The target is a colicin D immunity protein domain-containing protein from Paenibacillus sp. LC231.

Target sequence, possibly a single domain: MFEKAVHLVARNLRDFLALFITLKDIYVLERFEFYKSQSDFIKDYNENYLKDIDLRENELEFFIEELRENVVEGITEINDAYAYITDLRKQISIDIKKILTN

Starting nanobody, numbered sequentially: QVQLQESGGGSVQAGGSLTLSCAASGYLGDILAMGWFRQAPGKENEGVAAILIITGEATYADSVKGRFTISRDNAKDTVYLRMNSLKPEDTAIYYCASITLDDNGRLKVSYWGQGTQVTVSS

Co-folded model of the target and the binder:
Amino acid sequence: MFEKAVHLVARNLRDFLALFITLKDIYVLERFEFYKSQSDFIKDYNENYLKDIDLRENELEFFIEELRENVVEGITEINDAYAYITDLRKQISIDIKKILTN
Amino acid sequence: QVQLQESGGGSVQAGGSLTLSCAASGYLGDILAMGWFRQAPGKENEGVAAILIITGEATYADSVKGRFTISRDNAKDTVYLRMNSLKPEDTAIYYCASITLDDNGRLKVSYWGQGTQVTVSS
């Protein structure tokens, strides 16, 4: 069903894992369609997700180190997760125009 | 596997309107966008419009901007093409298409419908 269509937040699996390492949460990404700006995103993240992440800090650190060692060597955090996602979606719109004109 | 079924084609006089529908079924989980393409007799296939399923953002060919509107109803797994101010040069077989990402992150058309004929007489 279209209602379960992909929430496009990352170009590939490696970048998706980089977003996870950066944000330490995937549920904020499922809400991405609701944010109107970077400040909306940061505000929601800080108010509604960061406390739970801090409470799980040791579990998350261990899990992330296991990812770095065993799954995605050399992966780094994404500097600005909101900008990454919005820039990706702008590029997708450009590529759709190419499909229509080609 | 995805199946796309177009409907709503037919004959109209120039200046008239038609609305095309495309019902999608099967595994739809990797679809990023849906598009409409058309092929006129003796011409190459050309893109008409596309819509991003999650956001509803629409993109149009220059030849149809201001006259055609693409929309979606995600609850019904259906996209629509409302065509107004039709011209004889809009005469074509119109195809619905699904657009996905390949393994390299590039867009591709993955499935096509069977097509529906639109004929605009002067």

All structures and effects on binding described here are computed, and none has been tested experimentally.

If you make Met34Arg, Leu107Ile and Val109Trp in this binder, predicted binding goes down. No reliable pose emerges, so the starting design remains the running best. There, Met34 in CDR1 rests on target Phe2, and Leu107 in CDR3 on target Asp95, Ile96 and Ile99. A charged arginine may suit the Phe2 contact poorly.

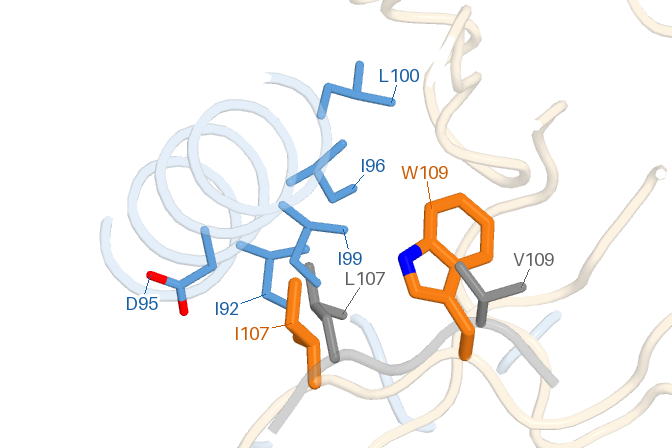
Leu107Ile and Val109Trp near target Ile96 and Ile99, with old side chains gray, new ones orange and target residues blue. Only one of the repeated predictions is pictured each time, with dashes for its possible hydrogen bonds; the text counts only contacts that most of the models share.

With Leu28Met, Gly29Trp, Ala33Tyr and Leu107Thr applied, binding is expected to be reduced. In CDR1, Tyr33 reaches target Ile92 and Ile96, but Met28 gives up target Met1. The smaller, polar Thr107 touches target Ile92 while losing Ile96 and Ile99, which may outweigh the tyrosine's gain.

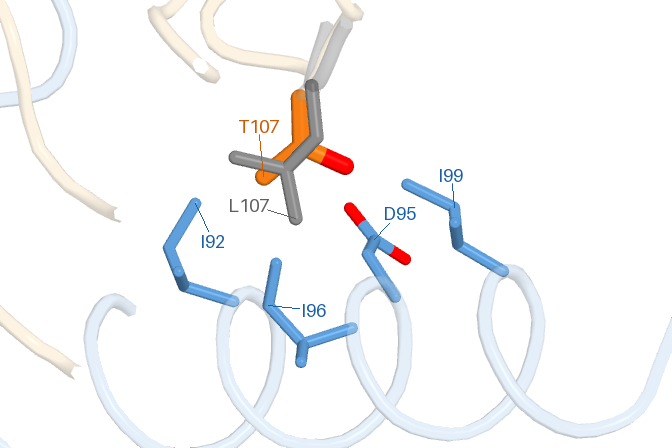
Leu107Thr beside target Ile92, Asp95, Ile96 and Ile99.

For the Ala33Tyr, Thr55Asp and Thr59His variant, the predicted affinity improves, making it the running best. Tyr33 covers target Ile92 and Ile96, where alanine only grazed Ile96. In CDR2, Asp55 has no steady contact, and His59 keeps target Ile96 but loses Lys97 and Leu100. An aromatic ring on the hydrophobic helix face is a plausible cause, although all three substitutions are carried forward together.

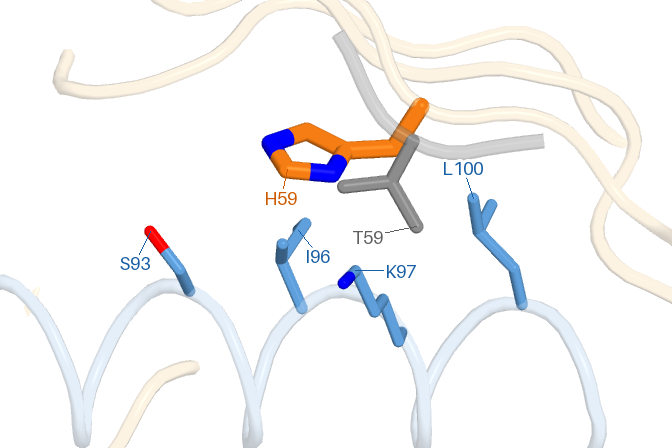
Thr59His beside target Ile96, Lys97 and Leu100.

If you make Leu28Ile, Ile53Leu, Ile54Lys and Leu107Ile, modeled binding stays put, and the running best is retained. Ile28 and Ile107 preserve the leucines' contacts. In CDR2, Leu53 keeps target Phe2 but loses Ala5, while Lys54 trades packing on target Glu33 for a hydrogen bond to His7.

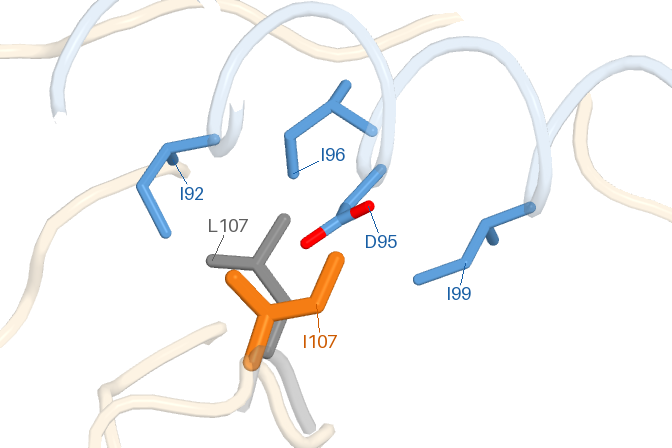
Leu107Ile beside target Ile92, Asp95, Ile96 and Ile99.

With Ala50Phe, Asn104Asp and Gly105Glu applied, predicted binding is reduced. Phe50 in CDR2 meets the same target residues as alanine, Ile96 and Leu100, so its bulk may only crowd them. In CDR3, Glu105 replaces glycine's backbone hydrogen bond to target Arg11 with a salt bridge, but sits near target Asp15, whose like charge could offset the benefit.

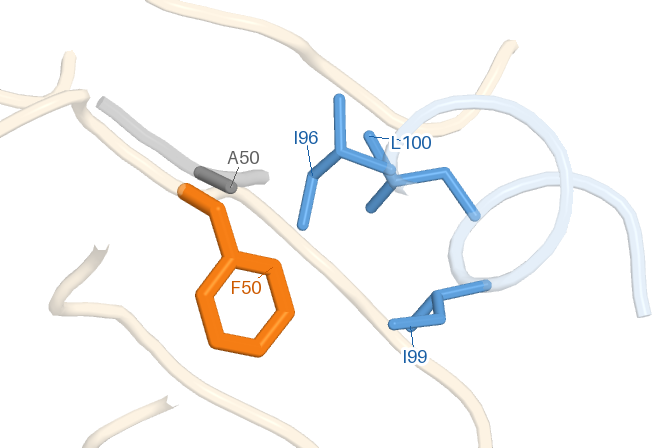
Ala50Phe beside target Ile96, Ile99 and Leu100.

For the Tyr33Phe, Ile54Gln and His59Thr variant, the computed affinity holds steady. Phe33 retains target Ile92 and Ile96, suggesting that this packing needs only the ring. Gln54 exchanges some packing for hydrogen bonds to target Glu33 and the Leu8 backbone, and Thr59 regains target Lys97 and Leu100. The running best is unchanged.

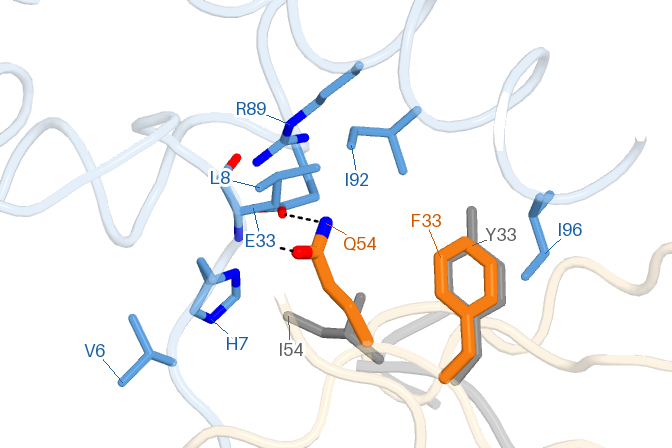
Ile54Gln and Tyr33Phe near target His7, Leu8, Glu33, Ile92 and Ile96.

If you make Ile31Val, Leu32Ile, Ile54Leu and His59Asp, predicted binding stays about level, and nothing is carried forward. In CDR1, Val31 settles against target Phe2, while Ile32 loosens from Val6. Leu54 only brushes the target, and Asp59 swaps packing on target Ile96 for a salt bridge with Lys97. Gains and losses may cancel.

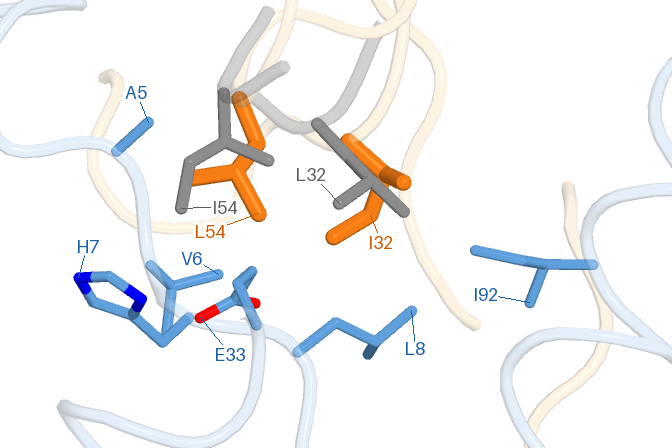
Ile54Leu and Leu32Ile near target Val6, His7, Leu8 and Glu33.

With Met34Trp, Ile53Trp, Ile54Asn and Asn104Tyr applied, binding is expected to weaken. Trp34 and Trp53 both lose target Phe2, as do the binder's Ala24, Leu28 and Asn74, and Asn54 makes no lasting contact. The tryptophans may be too large for the pocket that receives Phe2.

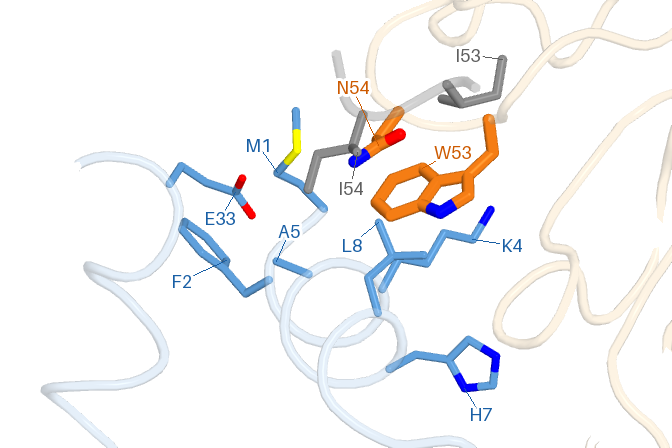
Ile53Trp and Ile54Asn near target Phe2, Lys4, Ala5 and His7.

For the Tyr33Phe, His59Asn and Gly105Ser variant, the predicted affinity declines. Phe33 and Asn59 keep their predecessors' contacts. Ser105 lies against target Arg11 without glycine's backbone hydrogen bond, a possible cost, though such modest changes do not clearly explain the result.

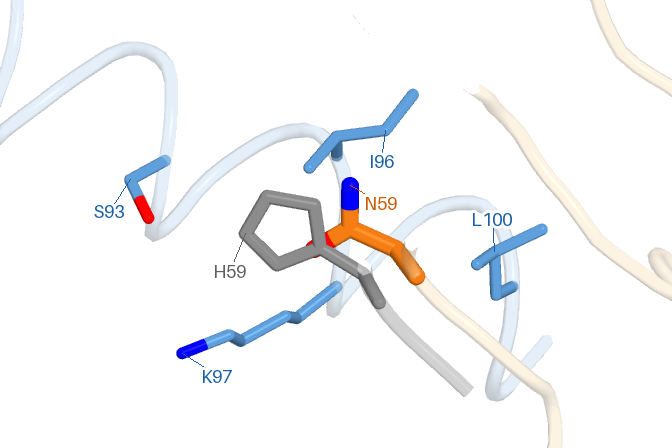
His59Asn beside target Ser93, Ile96 and Lys97.

If you make Gly29Tyr, Ile53Thr, Ile54Leu and Arg106Ile, computed binding barely moves, and the running best stands. Tyr29 and Ile106 only skim the target. Thr53 loses target Phe2 and Ala5, and Leu54 keeps only Glu33, so this stretch of CDR2 seems to tolerate thinner packing.

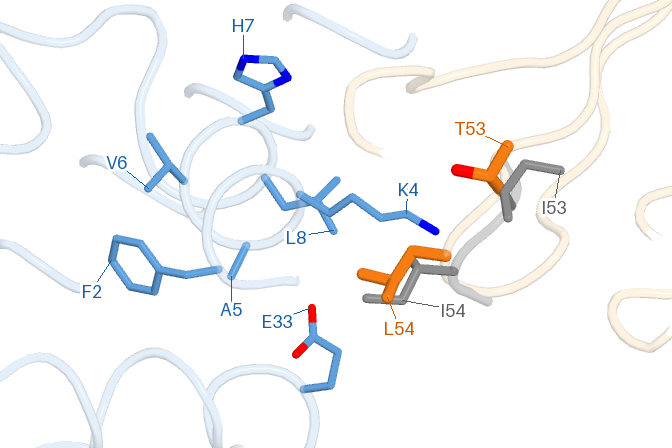
Ile54Leu and Ile53Thr near target Phe2, Ala5, His7 and Glu33.

With Leu32Ile, Ile53Leu, Gly105Ser and Leu107Ile applied, modeled binding is reduced. Ile32 and Ile107 keep their contacts, Leu53 loses target Ala5, and Ser105 again lacks the hydrogen bond to target Arg11. The other three substitutions each appeared in variants that held level, so suspicion falls on serine, although it is never tested alone.

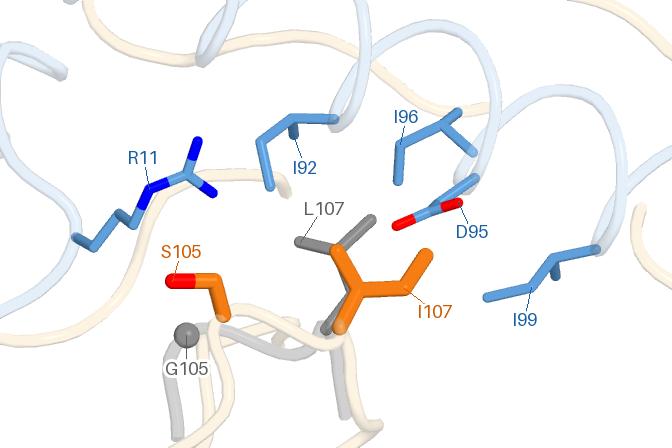
Leu107Ile and Gly105Ser near target Arg11, Ile92, Ile96 and Ile99.

For the Tyr33Arg, Met34Phe, Ile99Ala and Leu107Asp variant, the predicted affinity declines sharply, with no dependable pose. The binder's Tyr33, Ile99 and Leu107 all lay against target Ile96. Shrinking one and charging the others probably dismantles that hydrophobic cluster, and Asp107 could also repel target Asp95.

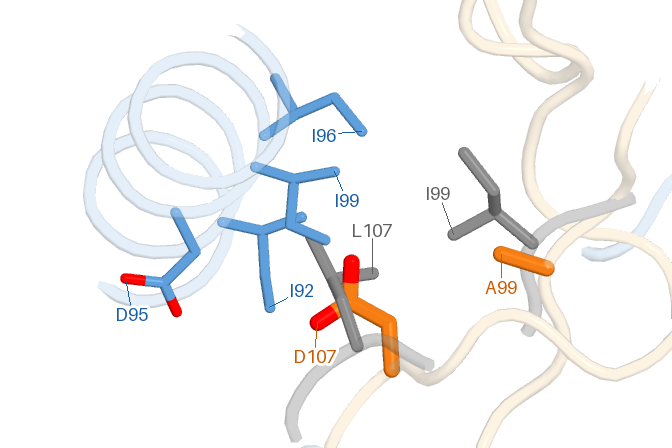
Leu107Asp and Ile99Ala laid onto the earlier pose, beside target Ile92, Asp95, Ile96 and Ile99.

If you make Leu28Gly, Ala50Asp, Asn104Lys and Leu107Val, predicted binding goes down. The pose shifts, Gly28 loses target Met1 and Phe2, and the shorter Val107 misses target Ile96. Asp50 gains a hydrogen bond to target Ser93 and a salt bridge with Lys97 but leaves Leu100. These polar contacts apparently cannot repay the lost packing.

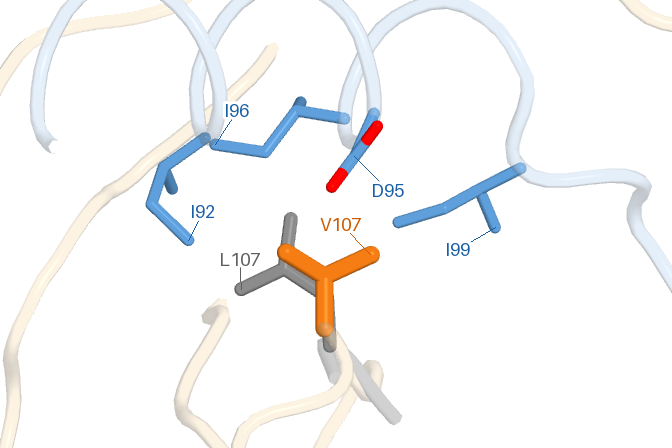
Leu107Val beside target Ile92, Asp95, Ile96 and Ile99.

With Gly29Ser, Leu32Arg, Leu101Ser and Gly105Asn applied, binding is expected to be greatly reduced. No convincing pose is found. Leu32 had rested on target Val6, and Leu101 in CDR3 had grazed target Leu8 and Ile92, so charged or polar replacements probably suit this greasy patch poorly.

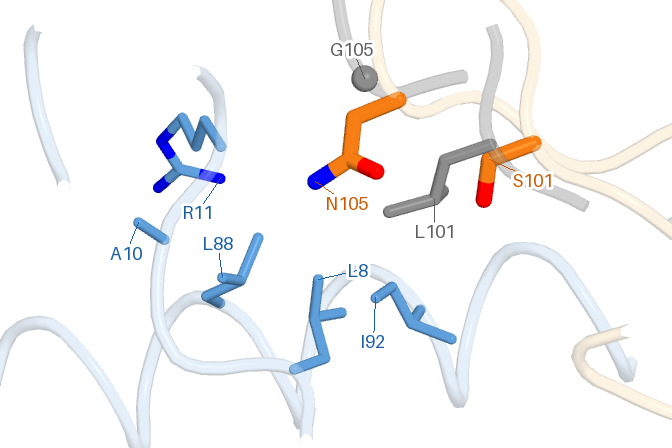
Gly105Asn and Leu101Ser near target Leu8, Arg11 and Ile92.

For the Gly29Phe, Tyr33Phe, Arg106Asp and Leu107Tyr variant, the computed affinity falls steeply, and the pose is uncertain. Phe33 was tolerated in an earlier variant, and positions 29 and 106 hardly touched the target. Tyrosine may be too bulky for Leu107's place on the helix, though the contacts cannot confirm it.

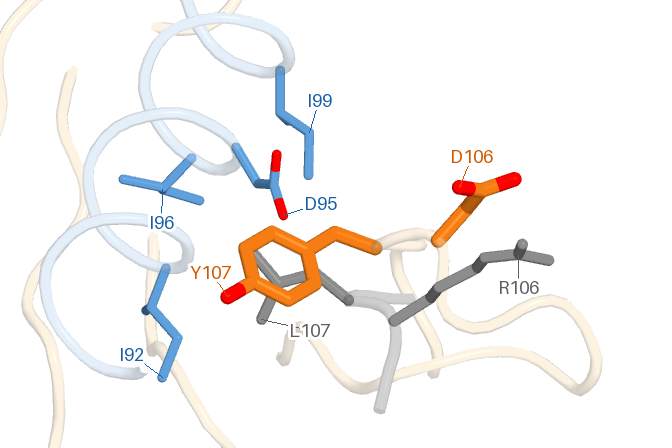
Leu107Tyr and Arg106Asp near target Ile92, Asp95, Ile96 and Ile99.

If you make Tyr33Met, Ile53Trp, Ile54Met and His59Ile, predicted binding goes down substantially. Without a trustworthy pose, the cause is unclear. The variant removes the ring lying on target Ile92 and Ile96 and again puts tryptophan where isoleucine met target Phe2, and either could contribute.

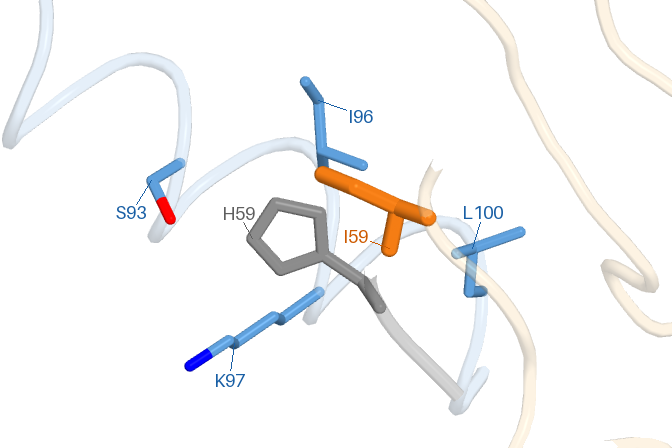
His59Ile beside target Ser93, Ile96, Lys97 and Leu100.

With Gly29Val, Ile53Trp, Ile54Trp and Gly105Asn applied, modeled binding is reduced. Asn105 hydrogen-bonds to target Arg11 and Trp54 keeps target His7, but Trp53 has no stable contact. The pose shifts and the binder's Ala24, Leu28 and Met34 release target Phe2, again suggesting that too much bulk disturbs this pocket.

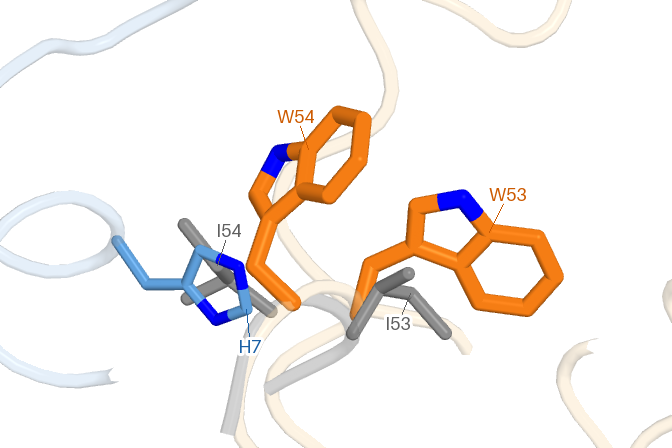
Ile54Trp and Ile53Trp near target His7, with the old binder laid onto the new pose.

For the Leu28Glu, Gly29Arg, Leu32Tyr and Gly105Leu variant, the predicted affinity improves, and it becomes the running best. Tyr32 spans target Val6, Leu8 and Ile92, where leucine met only Val6. Leu105 gives up the backbone hydrogen bond and packs against target Arg11, so that bond is evidently dispensable here. Glu28 and Arg29 barely reach the target, while the binder's Ile31 now meets target Phe2. Broader nonpolar packing is a likely explanation, but no substitution is isolated.

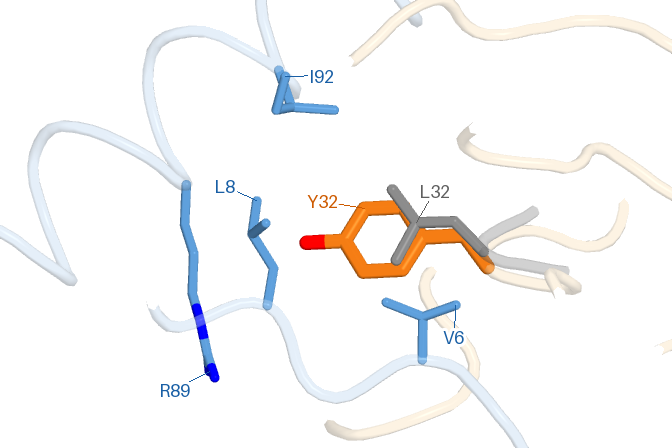
Leu32Tyr beside target Val6, Leu8 and Ile92.

If you make Gly26Leu, Asp30Val, Ile54Phe and Leu101Arg, predicted binding drops markedly, and no credible pose remains. Gly26 and Asp30 were at the fringe of the interface, whereas Leu101 now sat against target Leu8 and Ile92. Burying a charge there is a plausible cause.

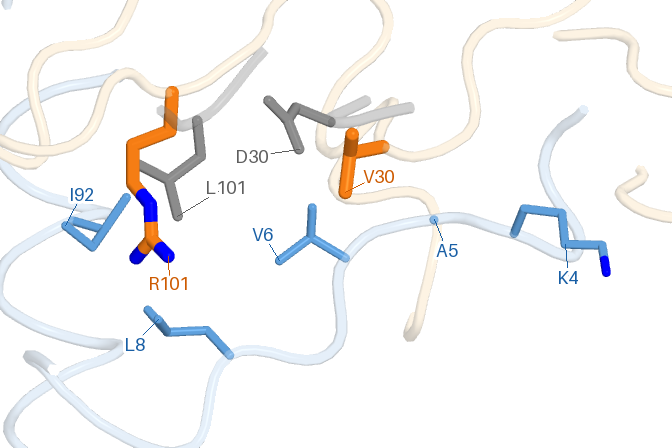
Leu101Arg and Asp30Val laid onto the earlier pose, near target Val6, Leu8 and Ile92.

The overall best design carries Leu28Glu, Gly29Arg, Leu32Tyr, Ala33Tyr, Thr55Asp, Thr59His and Gly105Leu. It is predicted to bind far better than the starting nanobody, with moderate confidence in its modeled interface.

Final sequence: QVQLQESGGGSVQAGGSLTLSCAASGYERDIYYMGWFRQAPGKENEGVAAILIIDGEAHYADSVKGRFTISRDNAKDTVYLRMNSLKPEDTAIYYCASITLDDNLRLKVSYWGQGTQVTVSS

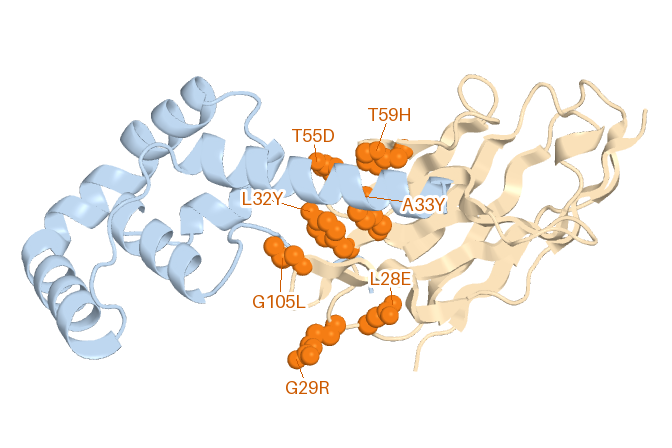
The final complex, with the target pale blue, the binder pale orange and the changed side chains as orange spheres.

The predictions favor a binder that covers two largely hydrophobic parts of this target. On the helix bearing Ile92, Ile96, Ile99 and Leu100, they favor an aromatic ring at binder position 33, a small residue at 50, isoleucine at 99 and a leucine-sized side chain at 107. At the target's N-terminus, they favor keeping Phe2 enclosed by the binder's Ile31, Met34, Ile53 and nearby framework. Between these areas, binder Tyr32 and Leu101 cover target Leu8 and Ile92, with Leu105 alongside target Arg11. Binder positions 54 and 59 accept several polar alternatives.

Because substitutions came in groups, each preference is an inference. The predictions argue against tryptophan at binder positions 34 and 53, against charges at 32, 33, 101 and 107, against small polar residues at 105, and against giving up hydrophobic coverage for a new salt bridge.